Side-chain swaps in a minibinder against an Evtepia gabavorous sporulation protein

The target is a sporulation protein from Evtepia gabavorous.

Target sequence: MKLILQSTLRSLGITEKYAGFSLAVTAISLCFERPSRLRSVTKEVYWETAELHGCNRSDVERNIRTVIHHAWKVNRPGLQALSEYPLLAPPSVSDFLQIMVSHLKKAMLPIQGTNAG

Starting minibinder: GAEEIAEALFDEDGELDLEVFSAYSAEHSGAFDRALAELGLTEDEFWRALDRRDLEELRRIMERFAEEIEA

Predicted starting complex, target first:
């Protein structure tokens, strides 16, 4: 999962040069493990990500929004290709997390039904 | 100085350089929060200014950010 996630972020222009890279990896991973976190990203994602990284919640939100806007500027078609719906503006952090989780689910299905045999 | 930092935050087209913004924001935790607080702005107001390409407002914000970095 993490290799595909990181590769996808890099394809969008989101690289390790951005503090938002590692924060986005954590935030997306949390949502991938428990998609219900997407219902309350401030409580279920930003605070937990901030705790894991030893930074402030506002740092998490800002740095992730920054890499989203960067991806929009440098690879809007790539970001659009991940979305099931037309993107008319840079997506919100919540929408971006949902887009990434949906992409990962498609790339890694069935993750809950791993090796049943 | 602060003036040089603020100039670095914009590219040749006058657009906010997000790579430079990200670098300064990460390197100076809290400085952008203080800048917004001093200007009486919310974070959402900043992002709306970016989306609207309100270059005058963006420059005002980045100049304050640069001052907080130097402080």
């Amino acid at each position: 999962m993490k290799l595909i996630l990181q590769s996808t972020l890099r394809s969008l222009g989101i690289t390790e040069k951005y503090a938002g890279f590692s924060l986005a990896v954590t935030a997306i991973s949390l949502c991938f493990e428990r998609p219900s976190r997407l219902r309350s990203v401030t409580k279920e994602v930003y605070w937990e990500t901030a705790e894991l990284h030893g930074c402030n919640r506002s740092d998490v939100e800002r740095n992730i929004r920054t890499v989203i806007h960067h991806a929009w500027k440098v690879n809007r078609p790539g970001l659009q290709a991940l979305s099931e719906y037309p993107l008319l503006a840079p997506p919100s952090v919540s929408d971006f997390l949902q887009i990434m989780v949906s992409h990962l689910k498609k790339a890694m299905l069935p993750i809950q039904g791993t090796n049943a045999g | 100085g602060a003036e040089e930092i603020a100039e670095a935050l914009f590219d040749e087209d006058g657009e906010l350089d997000l790579e430079v913004f990200s670098a300064y924001s990460a390197e100076h935790s809290g400085a952008f929060d203080r800048a917004l607080a001093e200007l009486g702005l919310t974070e959402d107001e900043f992002w709306r200014a970016l989306d609207r390409r309100d270059l005058e407002e963006l420059r005002r914000i980045m100049e304050r950010f640069a001052e907080e970095i130097e402080a």

Every verdict on binding here comes from evaluating predicted structures, so structures and outcomes alike are computed, not measured.

The first variant is D33Q. In the binder's third helix, D33 forms a salt bridge with target R62, hydrogen-bonds to target S58 and sits near the like charge of target D59. The modelled interface deteriorates relative to the starting design. Glutamine only grazes R62, and binder S29 loses its hydrogen bond to D59. The aspartate's polar contacts seem to outweigh any repulsion it brings.

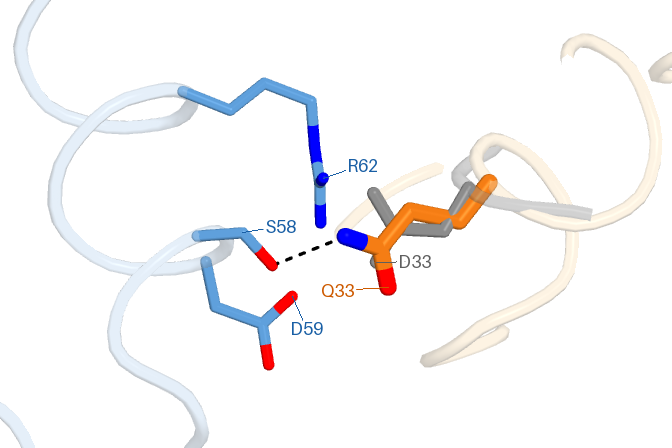
D33Q beside target S58, D59 and R62, with the old side chain in gray, the new one in orange and target residues in blue. Throughout, dashed lines are the polar contacts of just the one model drawn; some don't hold up in repeat predictions, and the text doesn't count them.

Next door, F32W enlarges a binder ring that rests against target R62. This swap is predicted to be harmful. Tryptophan still meets R62, but binder D33 loses its hydrogen bond to target S58 and binder E43 stops packing against R62, suggesting that the extra bulk disturbs its neighbors.

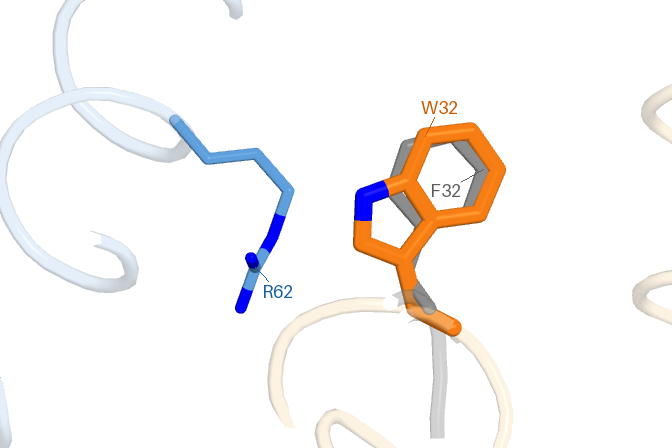
F32W next to target R62.

In the binder's fourth helix, L50Y replaces a leucine that leans on target H69. The modelled interaction gets stronger, and this variant becomes the running best. Tyrosine keeps the H69 contact, while a salt bridge appears between binder loop residue E15 and target K73. An aromatic ring may suit the histidine better, though the new charge pair could also contribute.

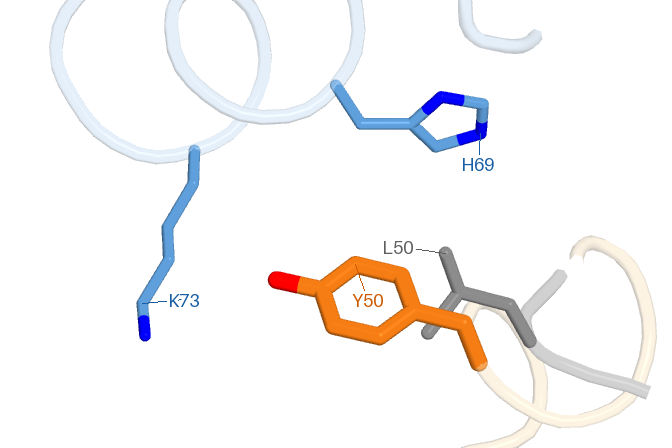
L50Y with target H69 and K73.

S25Y and E43D come together. Binder S25, in the second helix, brushes target R62 and N63, while binder E43, in the fourth, lies against R62 and forms a salt bridge with it. The pair is computed to be strongly unfavorable. The binder can no longer be placed reliably on the target, so there are no new contacts to interpret, and neither swap can be singled out.

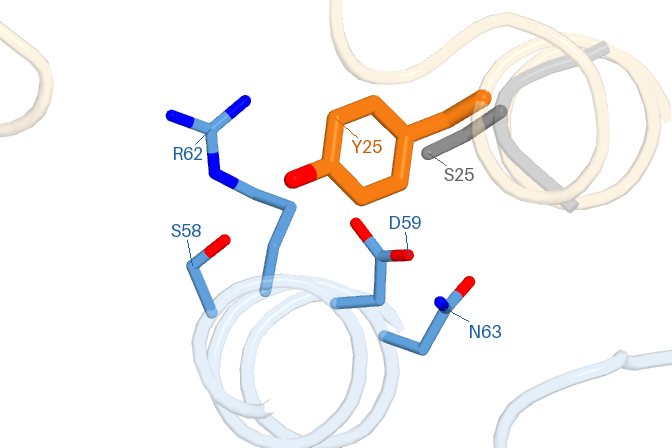
S25Y near target S58, D59, R62 and N63.

D51E lengthens an acid in the binder's fourth helix that hydrogen-bonds to target H69. The modelled interface improves, so E51 joins Y50 in the running best. Glutamate bonds to the same histidine. Its extra reach might allow a more relaxed geometry, but the contacts alone do not explain the gain.

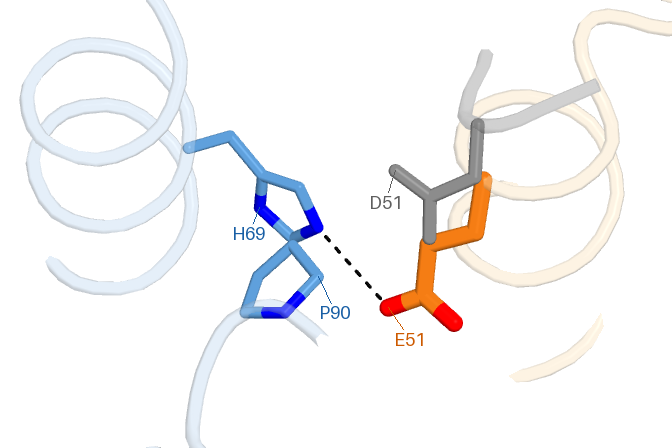
D51E with target H69 and P90.

E43D now appears alone, shortening the binder glutamate that both packs and pairs with target R62. The modelled interaction gets weaker. Aspartate retains the salt bridge but gives up the packing, which suggests that length matters here as well as charge.

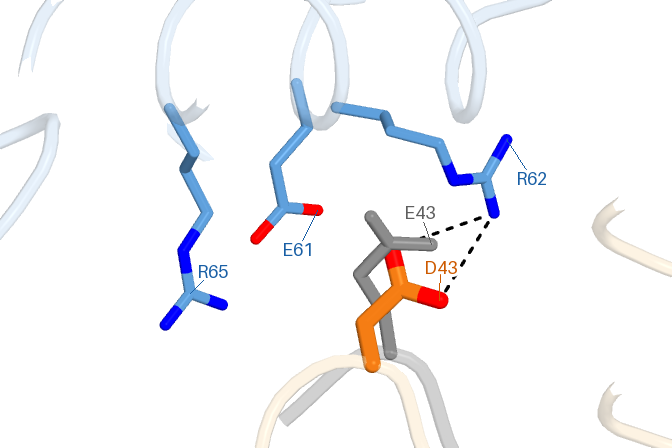
E43D beside target E61, R62 and R65.

Another variant combines F21Y with E43F. Binder F21, in the second helix, lies against target R62, the salt-bridge partner of binder E43. The modelled interface deteriorates sharply. Y21 touches target R62 and T66, and F43 touches target R62 and R65, but the salt bridge from position 43 is gone. Elsewhere, binder S25 gains a hydrogen bond to R62, binder E51 reaches target P90, and binder L18 leaves T66. The missing charge is a plausible cause, although this variant cannot separate the swaps.

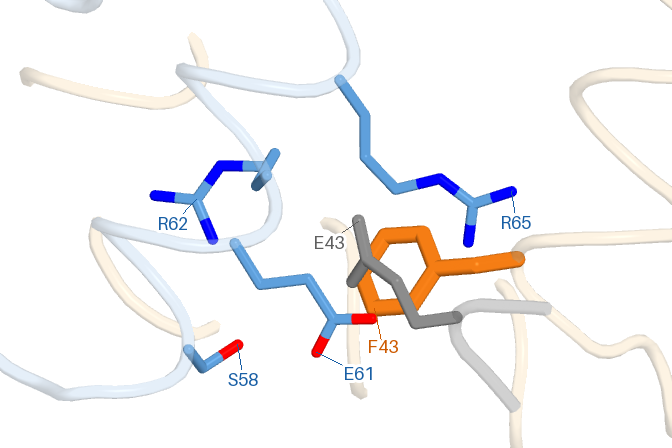
E43F among target S58, E61, R62 and R65.

On its own, E43F puts a neutral ring where the binder's glutamate pairs with target R62. It is predicted to be very harmful. The ring again lies against target R62 and R65, and binder S25 again hydrogen-bonds to R62. E43F is thus enough for a large setback without F21Y, probably because packing cannot replace a negative charge beside these arginines.

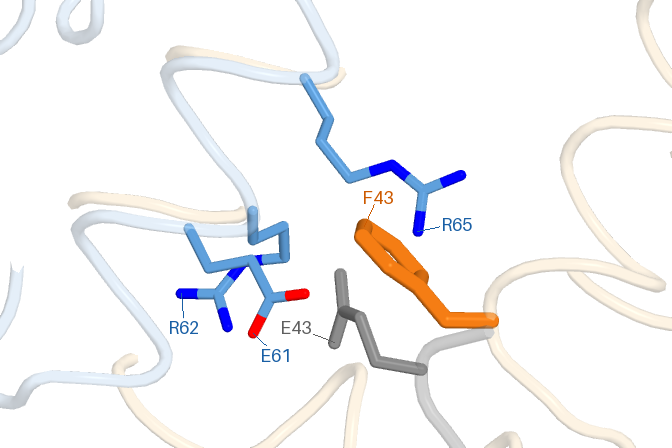
E43F with target E61, R62 and R65.

Back in the binder's third helix, F32L trades the ring that rests on target R62 for a smaller, branched side chain. The swap is computed to be unfavorable. Leucine still touches R62, so the contacts offer no clear explanation. With tryptophan also falling short, phenylalanine may offer the best fit of the three: a flat face for the arginine without excess bulk.

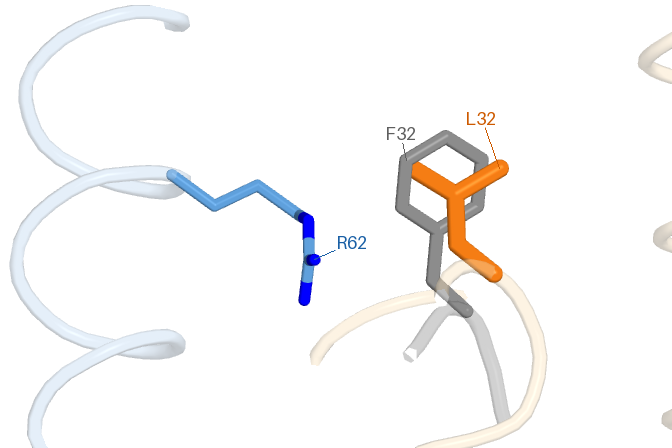
F32L next to target R62.

D44G removes a side chain in the binder's fourth helix that forms a salt bridge with target R65 and sits close to the negative target E61. The modelled interaction weakens. Glycine makes no lasting contact with the target. Losing the bridge probably costs more than easing the repulsion saves, and glycine's flexibility may also loosen the helix.

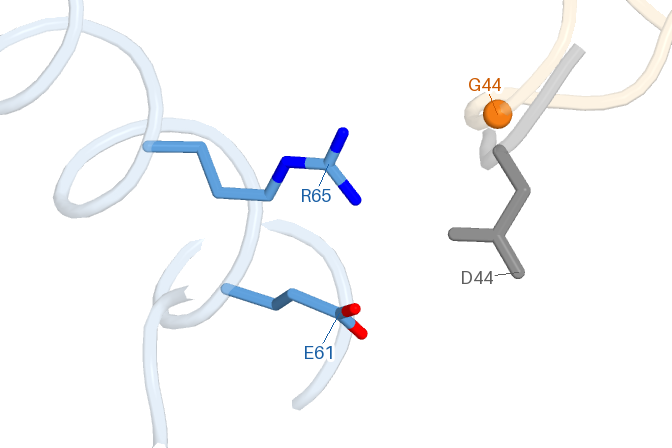
D44G with target E61 and R65.

S25N is paired with R53G. Binder S25 only skims target R62, and binder R53, in a loop, has no consistent target contact. The combination is predicted to be helpful, and both swaps enter the running best alongside Y50 and E51. N25 lightly touches target R62 and N63, while G53 still has no steady partner. Such small contact changes do not explain the gain, and neither swap can take the credit alone.

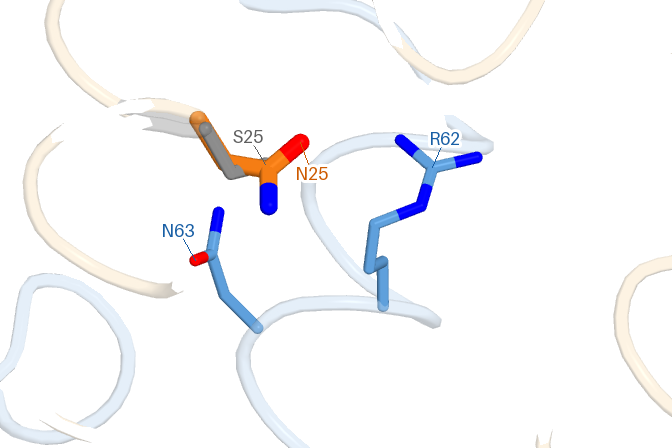
S25N near target R62 and N63.

E43D returns, this time with W47F. Binder E43 engages target R62, while binder W47, a turn further along the fourth helix, spreads across target R65, T66 and H69. Against the updated running best, the modelled interface deteriorates. D43 again keeps its salt bridge without the packing, F47 retains the tryptophan's partners and adds R62, and binder S22 slips off target Y18. The shorter acid probably contributes, given how it fares alone.

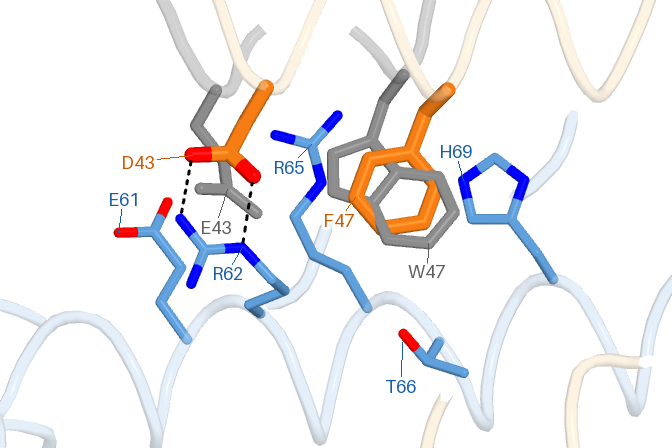
W47F and E43D with target E61, R62, R65, T66 and H69.

Taken separately, W47F shrinks the binder ring that covers target R65, T66 and H69. The result is a weaker modelled interaction. Phenylalanine touches the same residues, binder N25 gains a hydrogen bond to target R62, and binder E43 replaces D44 as the acid near target E61. Tryptophan's broader surface may simply cover this stretch of target helix more fully.

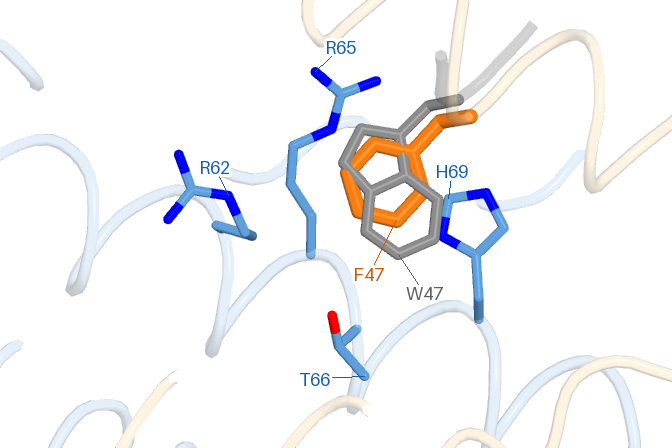
W47F against target R62, R65, T66 and H69.

D33N and W47F together alter the binder aspartate that holds target S58 and R62 and the tryptophan that covers target R65, T66 and H69. This variant is computed to be highly unfavorable. N33 hydrogen-bonds to S58 and R62 but cannot form a salt bridge, F47 keeps the same partners, and binder N25 settles against R62. The drop exceeds that of W47F alone, which points, as D33Q does, to a need for negative charge at position 33.

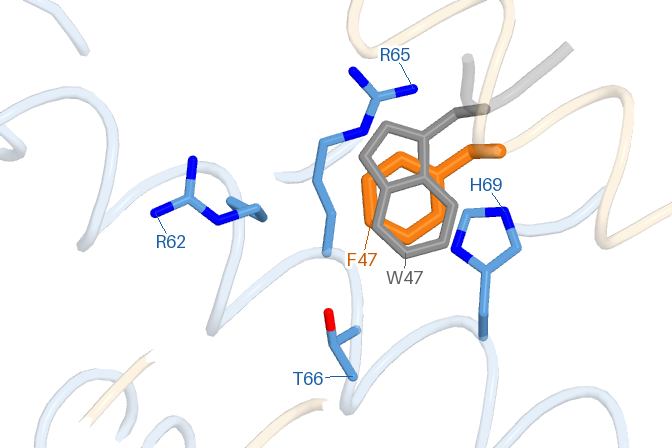
W47F, in the variant that also carries D33N, with target R62, R65, T66 and H69.

A23Q extends an alanine in the binder's second helix that makes no regular contact with the target. The swap is predicted to be harmless but brings no clear gain, so the running best keeps A23. Glutamine just reaches target K17, presumably too lightly to matter.

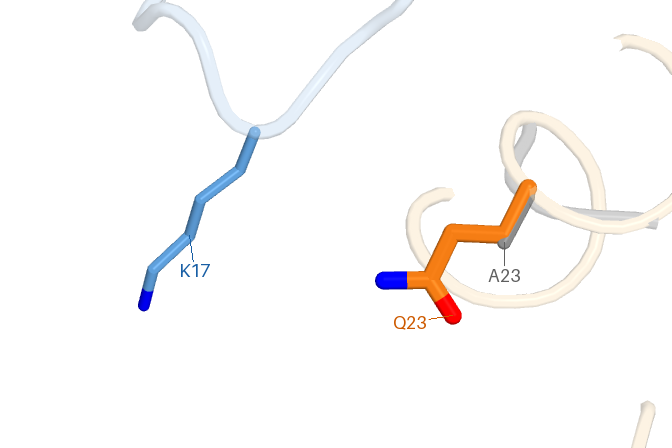
A23Q near target K17.

In the same binder helix, F21E puts an acid in place of a ring that lies against target R62. The modelled interaction gets much weaker. The glutamate forms no salt bridge with R62 and merely grazes target T66. Binder S22 also loses its packing against target Y18, and binder D33 its hydrogen bond to target S58. The ring seems to help seat the surrounding interface, a job that an opposite charge near an arginine does not necessarily do.

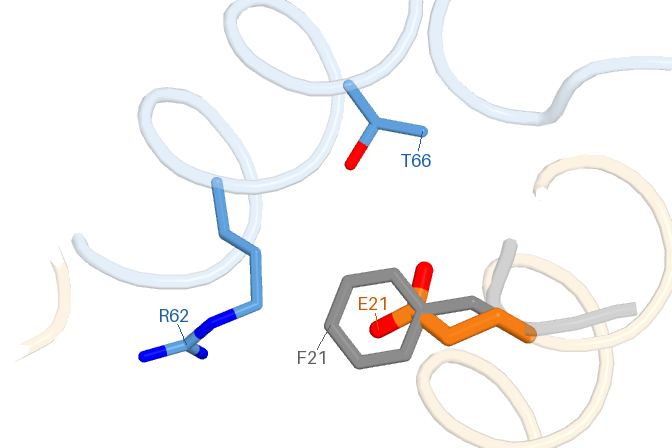
F21E with target R62 and T66.

The best design overall carries S25N, L50Y, D51E and R53G. Its modelled interface is greatly improved over the start and is predicted with confidence.

Final sequence: GAEEIAEALFDEDGELDLEVFSAYNAEHSGAFDRALAELGLTEDEFWRAYERGDLEELRRIMERFAEEIEA

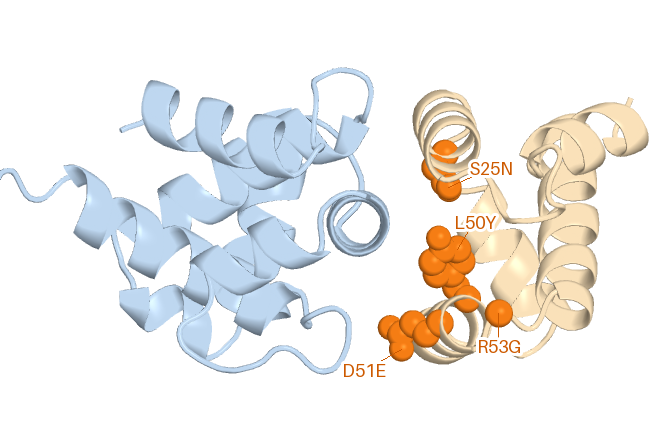
The final complex, with the target in pale blue, the binder in pale orange and the side chains that differ from the start as orange spheres.

For this target, the predictions favor a binder that surrounds target R62 with both acids and aromatic rings, each in its own place. On the binder, that means aspartate at 33, the longer glutamate at 43, and phenylalanine at 21 and 32. Further along the target helix, they favor binder D44 opposite target R65 and the broad binder W47 across target R65, T66 and H69. At H69, tyrosine is preferred to leucine at binder position 50, and glutamate to aspartate at 51. Binder N25 and G53 are supported only as a pair.

Binder E15, L18, E19, S22 and S29 complete the modelled interface, but their preferences are untested. The changes to avoid, by these predictions, are neutralizing the binder's acids at 33, 43 or 44, shortening E43, resizing F32, shrinking W47 and trading the ring of F21 for an acid.